Engineer: The target is a DUF4124 domain-containing protein from an unclassified Sphingobacterium, possibly just one domain of it: MMVLALVIGVATMSFKMASSSQVFHYTDTADPGNFANPANWEPGGVTGGCTPGETYPCEITVEDQQDLITQLDGKDNEDVLIMADNTRD

The starting binder is a nanobody, numbered sequentially along its chain: EVQLQASGGGLVQAGGSLRLSCAASRSLGSRFVRGWYRQAPGKQRELVASITGDGTTNYPDSVKGRFAISRDNAENTVYLQMNSLKPEDTAVYYCNTRYSERFDFWGQGTQVTVSS

The predicted pose of the binder on its target:
């Protein structure tokens, strides 16, 4: 196990990096005020970064858009604020 | 609301080890700092270990080299490995998960007692 961990250190890092992750950012445009609506999230991070604040979620990291839908399903606004990478005003 | 469940405390002889766990009731964003605090009777609560979302750890000199914080994001859990325990480590240990004053969550304490 320890010997495999050293050899795996290169291979498992490559294998784990092959697992996709994707950032989405919150827009509040398609369905204002409903943080868990996937239609309010666009692919990519916020250019220049998120401004400070706790009014809206800002960015979230998921595997892909289907994972975004799955993770947001059944969440209320506070849940989304807690699960998001960061928040904004 | 995030609920934090701390466990793993107990009675141990000086020089021994314990591992504390703190499970969160839901997934937490990477901006949250997770940590452990302790409070002995008649003393103020003090930081023992913290870990940021990017994995940066921090310890006071009193525990550095003996305690190690780690996390398992898939289980929403942080751990405190406590080695080379001393009677002065006796305290109630609390886990904390914090982003801001609005998002600041505390677990119930778990007693750690180190006998000489």
């Amino acid at each position: 196990m320890m010997v495999l961990a050293l050899v795996i250190g290169v291979a498992t890092m490559s294998f784990k990096m092959a697992s996709s992750s994707q950032v989405f950012h919150y827009t509040d445009t398609a369905d204002p005020g409903n943080f868990a609506n996937p239609a309010n999230w666009e692919p990519g991070g916020v250019t220049g970064g998120c401004t400070p604040g706790e009014t809206y979620p800002c960015e979230i990291t998921v595997e892909d858009q289907q994972d975004l839908i799955t993770q947001l399903d059944g969440k209320d606004n506070e849940d989304v604020l807690i699960m998001a990478d960061n928040t904004r005003d | 609301e995030v609920q934090l469940q701390a466990s793993g405390g107990g009675l141990v002889q000086a020089g021994g080890s314990l591992r504390l766990s703190c499970a969160a009731s839901r997934s937490l964003g990477s901006r949250f700092v997770r940590g452990w605090y302790r409070q002995a009777p008649g003393k103020q609560r003090e930081l023992v270990a913290s870990i940021t979302g990017d994995g940066t750890t921090n310890y006071p000199d009193s525990v550095k080299g003996r305690f190690a914080i780690s996390r398992d994001n898939a289980e929403n859990t942080v751990y405190l490995q406590m080695n080379s325990l001393k009677p002065e480590d006796t305290a109630v240990y609390y886990c904390n998960t914090r982003y801001s004053e609005r998002f600041d969550f505390w677990g119930q304490g778990t007693q750690v007692t180190v006998s000489s």

Where does it sit?

Analyst: In the model, its CDR1, CDR3 and N-terminus meet the target's helical residues E78, D79, L81 and I82, loop residues E54 and A84, and a strand from D85 to T87. Every structure and change in binding here is computed, not measured.

Engineer: Determine whether predicted binding rises after S100L in the binder's CDR3.

Analyst: No, it falls sharply. S100 hydrogen-bonds to the target's E54, and the leucine variant has no reliable pose. A bulky hydrocarbon may fit poorly beside that acid.

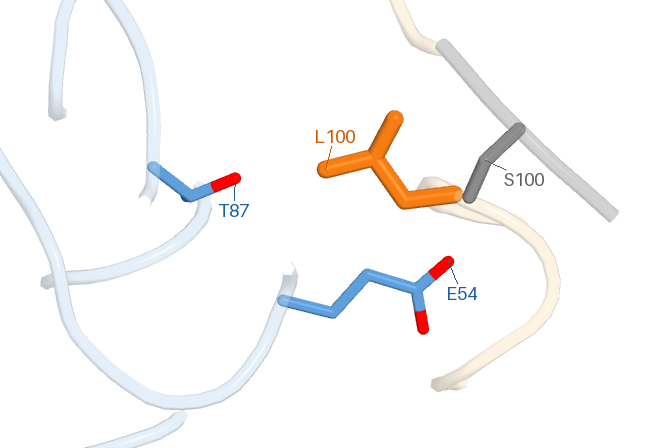
S100L near the target's E54 and T87, with the old side chain gray, the new one orange and target residues blue. Throughout, dashed lines are the polar contacts of just the one model drawn; the text goes by what most predictions agree on, which may be fewer bonds.

Engineer: Is the S27W variant, in CDR1, predicted to bind more or less avidly than the best design so far?

Analyst: Less avidly. S27 only grazes the target's I82 and M83, and with tryptophan the model cannot place the binder confidently. The large ring may be hard to accommodate.

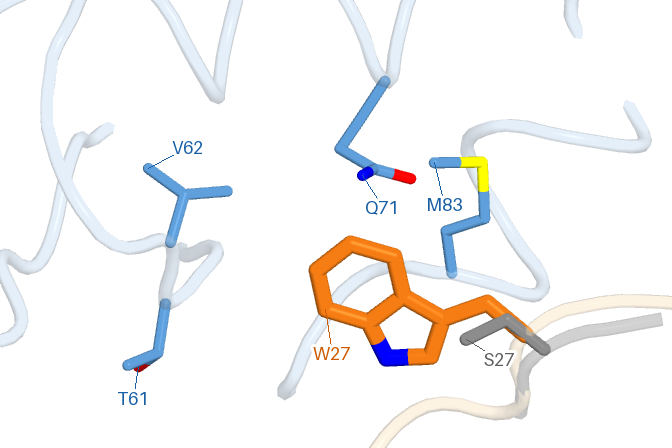
S27W with the target's T61, V62, Q71 and M83.

Engineer: Does R31W in CDR1 strengthen the modelled hold on the target?

Analyst: No, predicted binding gets much weaker. R31 hydrogen-bonds to the target's backbone at L81, A84 and D85, and lies against D85 and N86. Tryptophan yields no dependable pose, perhaps because a rigid ring cannot copy arginine's flexible reach and multiple hydrogen-bond donors.

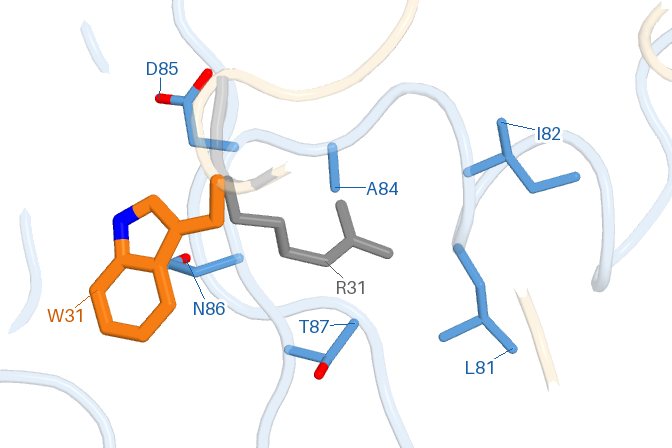
R31W beside the target's L81, I82 and A84 through T87.

Engineer: Determine whether computed binding rises after G29L, also in CDR1.

Analyst: No, it drops steeply. The backbone of G29 hydrogen-bonds to that of the target's I82, while leucine leaves the pose uncertain. Such a close approach probably leaves little room for a side chain.

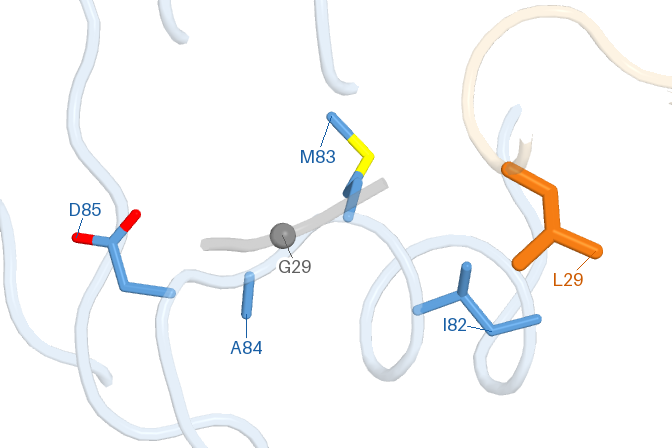
G29L laid onto the earlier design's pose, with the target's I82 through D85.

Engineer: Should we expect the R26F variant, in CDR1, to bind more or less avidly?

Analyst: More avidly, by prediction. R26 forms a salt bridge with the target's D79, whereas phenylalanine rests against K75, D79, I82 and M83. Covering that partly nonpolar patch seems worth more than the charge pair. New hydrogen bonds join the binder's E1 to D79, S27 to Q71 and G29 to M83, although its Y99 loses one to T87. R26F is carried forward.

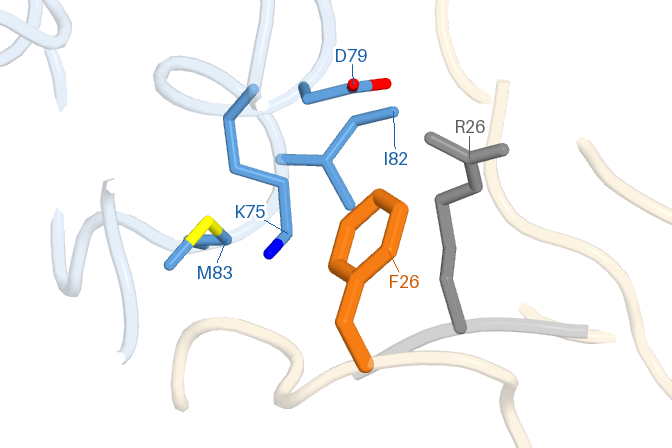
R26F with the target's K75, D79, I82 and M83.

Engineer: Does L28I in CDR1 strengthen the predicted hold?

Analyst: Yes, the modelled gain is large, and L28I is kept. Either residue merely brushes the target's I82 and M83, and the binder's S100 loses its hydrogen bond to E54, so the contacts don't explain the gain. Isoleucine branches nearer the backbone and might steady the loop.

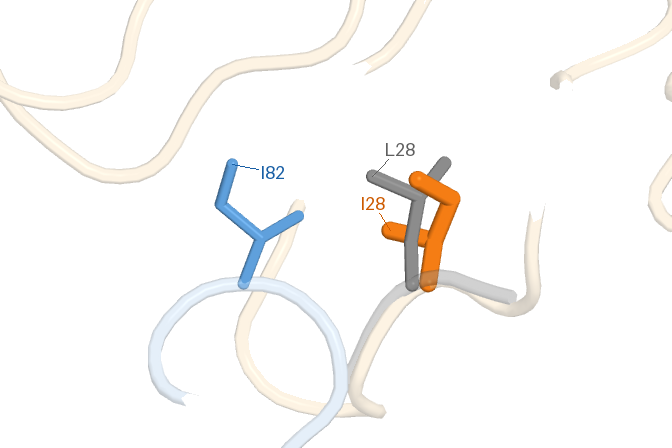
L28I near the target's I82.

Engineer: Determine whether predicted binding rises after R31L.

Analyst: No, it falls a long way. Arginine bonds to the target's backbone at L81 and A84 and leans on D85; leucine just rests on N86. The binder's G29 also loses its bond to M83. New contacts from its S30, Y99 and S100 apparently cannot make up for the missing arginine.

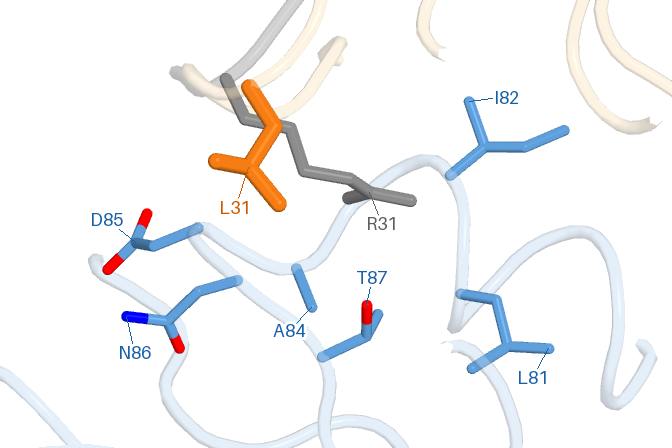
R31L with the target's L81, I82 and A84 through T87.

Engineer: Is the F103E variant, in CDR3, modelled as binding more or less avidly?

Analyst: Far less avidly. F103 lies on the target's L81 and I82, and glutamate gives no trustworthy pose. It removes a hydrophobic ring and puts negative charge near the target's E54 and E78, both plausible penalties.

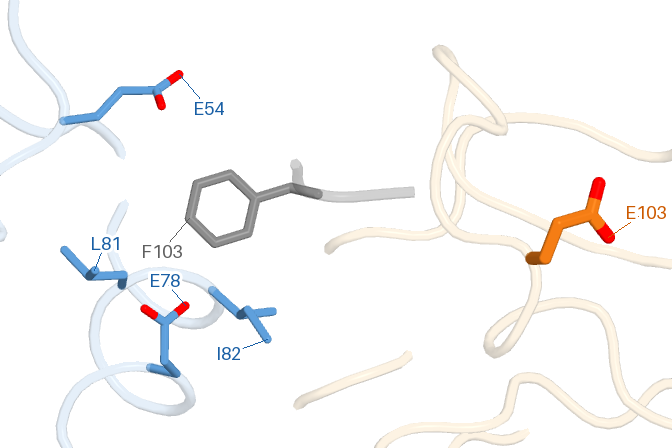
F103E laid onto the earlier design's pose, with the target's E54, E78, L81 and I82.

Engineer: Does F103W strengthen the computed hold?

Analyst: Yes, it strengthens predicted binding. Tryptophan keeps phenylalanine's contacts with the target's L81 and I82, extends to E54 and hydrogen-bonds to E78. A broad ring carrying an NH donor seems suited to a hydrophobic patch edged with acids. The best design so far now carries R26F, L28I and F103W.

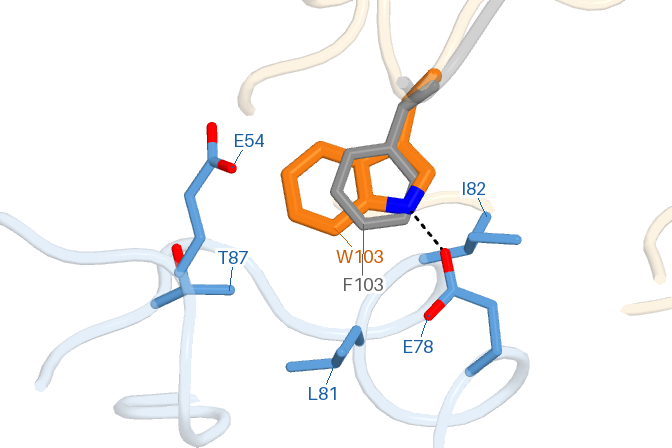
F103W with the target's E54, E78, L81, I82 and T87.

Engineer: Determine whether modelled binding rises after F105D in CDR3.

Analyst: No, it falls heavily. F105 sits against the target's I82, and the aspartate variant has no convincing placement. A short, charged side chain is probably a poor cover for that isoleucine.

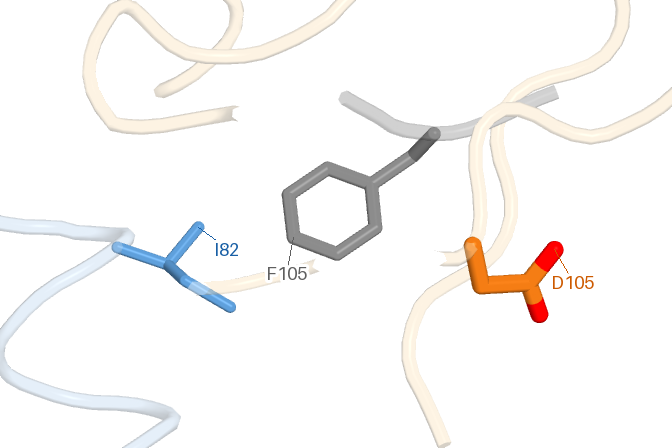
F105D near the target's I82.

Engineer: Is the F26R variant predicted to bind more or less avidly than the best design so far?

Analyst: Much less avidly. The salt bridge to the target's D79 returns, but the ring's packing across K75, D79, I82 and M83 goes, along with hydrogen bonds from the binder's E1, G29 and S30. This reversal supports the idea that packing matters more than charge here.

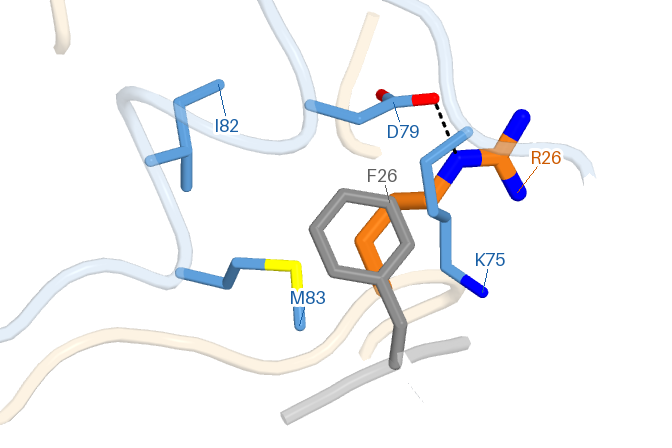
F26R beside the target's K75, D79, I82 and M83.

Engineer: Does W103Y strengthen the modelled hold?

Analyst: No, predicted binding gets weaker. Tyrosine still hydrogen-bonds to the target's E78 and touches E78 and I82, but gives up tryptophan's packing on E54 and L81. The binder's V2 also loses I82, and R102 loses its bond to the E54 backbone. Tryptophan's breadth seems to matter alongside its donor.

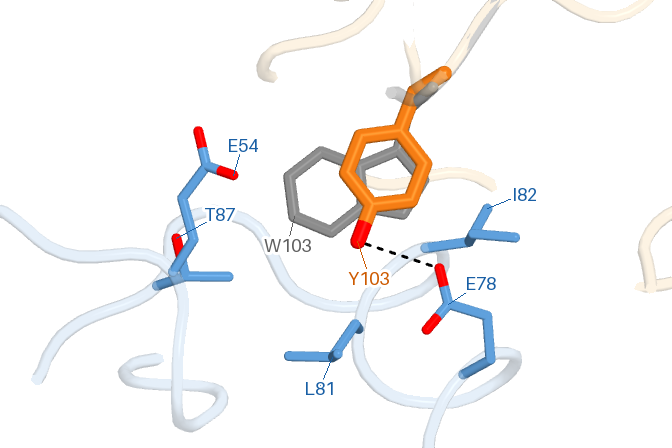
W103Y with the target's E54, E78, L81, I82 and T87.

Engineer: Determine whether predicted binding rises after G29I.

Analyst: No, it falls markedly. G29 now makes backbone hydrogen bonds with the target's I82 and M83, and isoleucine leaves no credible pose. As with leucine, crowding is a likely cause.

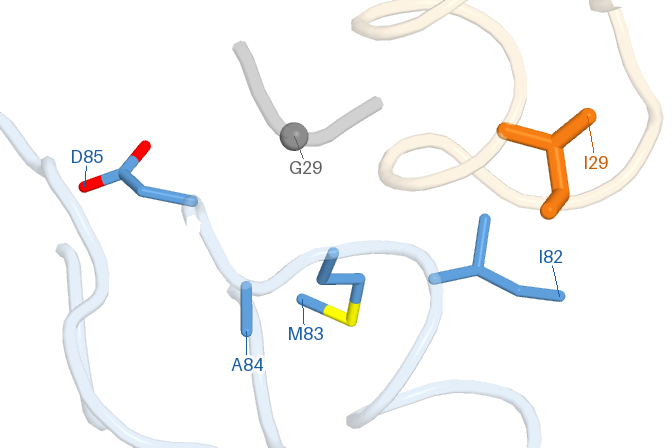
G29I laid onto the earlier design's pose, with the target's I82 through D85.

Engineer: Is the R31Q variant expected to bind more or less avidly?

Analyst: Less avidly, in the model. Glutamine lies against the target's D85 and N86 and bonds backbone to backbone with D85, but lacks arginine's bonds to L81 and A84. The binder's S27 also loses Q71. Polarity alone appears insufficient without arginine's length and charged tip.

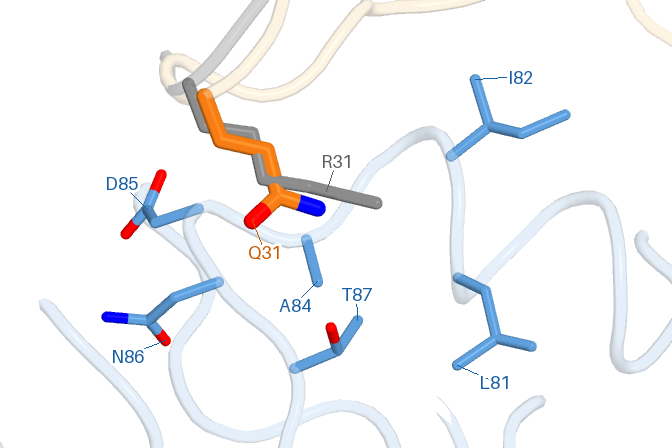
R31Q with the target's L81, I82 and A84 through T87.

Engineer: Does R31L strengthen the predicted hold now that W103 is present?

Analyst: No, modelled binding again gets far weaker. Leucine trades arginine's contacts with the target's L81, A84 and D85 for packing on N86, and the binder's V2, G29 and S30 lose contacts too. The need for arginine seems to hold in both backgrounds.

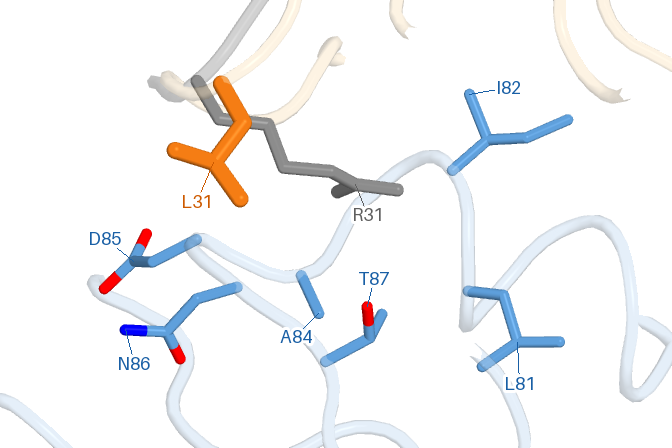
R31L in the W103 design, with the target's L81, I82 and A84 through T87.

Engineer: Determine whether computed binding rises after G29S.

Analyst: No, it falls greatly. Serine keeps the backbone bond to the target's I82 and adds bonds to the A84 and D85 backbone, while the binder's I28 settles on I82. However, glycine's bond to M83 disappears, as do contacts from the binder's V2, S27 and S30. Even a small side chain seems to disturb the loop's fit.

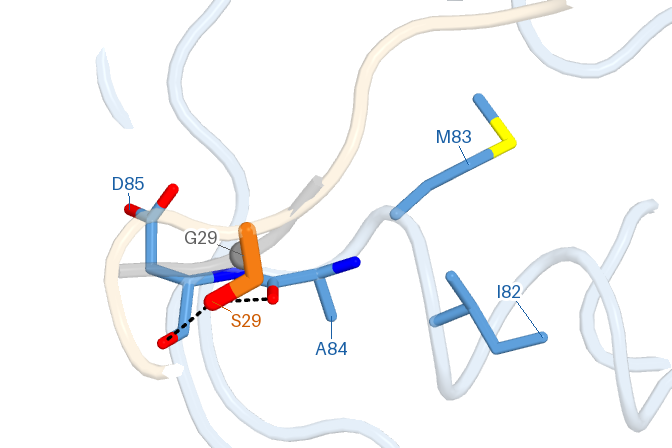
G29S with the target's I82 through D85.

Engineer: Is the R102M variant, in CDR3, predicted to bind more or less avidly?

Analyst: Less avidly. R102 forms salt bridges with the target's E54 and E78 and bonds to the E54 backbone; methionine makes no lasting contact. The binder's S30 gains a backbone bond to D85, but R31 loses A84, and W103 loses E54 and E78. The positive charge probably helps hold CDR3 against those acids.

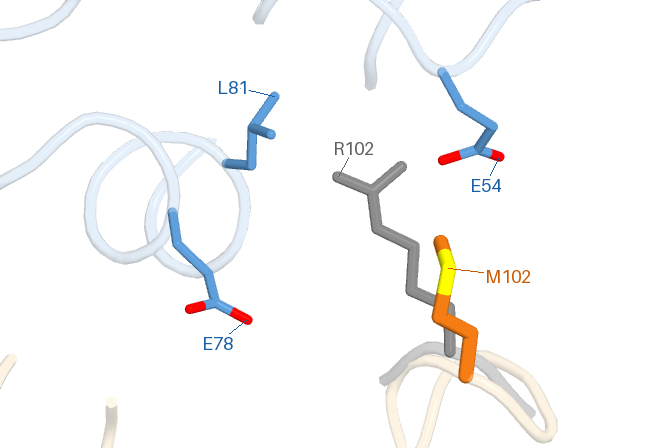
R102M near the target's E54, E78 and L81.

Engineer: Does F32Y in CDR1 strengthen the modelled hold?

Analyst: No, predicted binding gets much weaker. Either ring touches the target's I82, but the binder's R31 abandons the L81 and A84 backbone for a salt bridge with E54 and a hydrogen bond to T87. R102 also loses the E54 backbone. The added hydroxyl may push R31 from its preferred position.

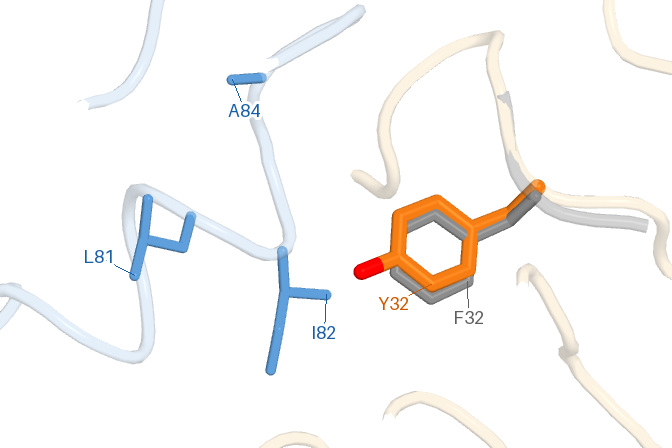
F32Y with the target's L81, I82 and A84.

Engineer: Which design comes out best overall?

Analyst: The one combining R26F, L28I and F103W, which has a confidently modelled interface and is predicted to bind far better than the start: EVQLQASGGGLVQAGGSLRLSCAASFSIGSRFVRGWYRQAPGKQRELVASITGDGTTNYPDSVKGRFAISRDNAENTVYLQMNSLKPEDTAVYYCNTRYSERWDFWGQGTQVTVSS

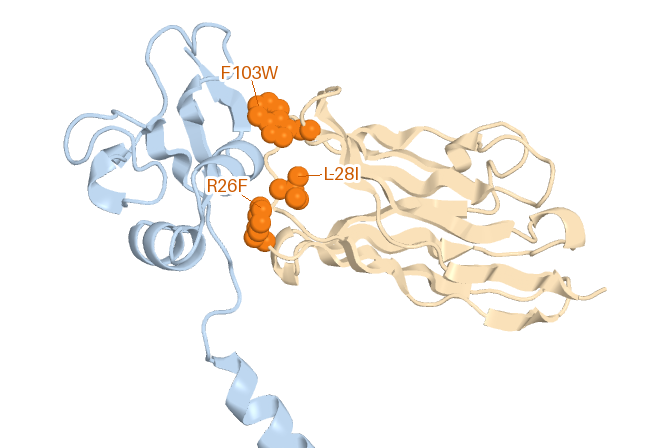
The whole final complex, with the target pale blue, the binder pale orange and side chains that differ from the start as orange spheres.

Engineer: What does this target want from a binder?

Analyst: The predictions favor hydrophobic cover around the target's I82, supplied by the binder's F26, F32, W103 and F105. They favor glycine at 29 and arginine at 31 for bonding to the target's backbone from L81 to A84. Facing the acidic E54 and E78, they prefer arginine at 102 and tryptophan's ring and donor at 103. Isoleucine beats leucine at 28, for reasons the contacts leave open.

They argue against giving position 29 a side chain, replacing R31 or R102, putting acids at 103 or 105, adding a hydroxyl at 32, or swapping the serines at 27 and 100 for bulky residues. At 26, they favor an aromatic ring over a salt bridge, even beside the target's acidic D79.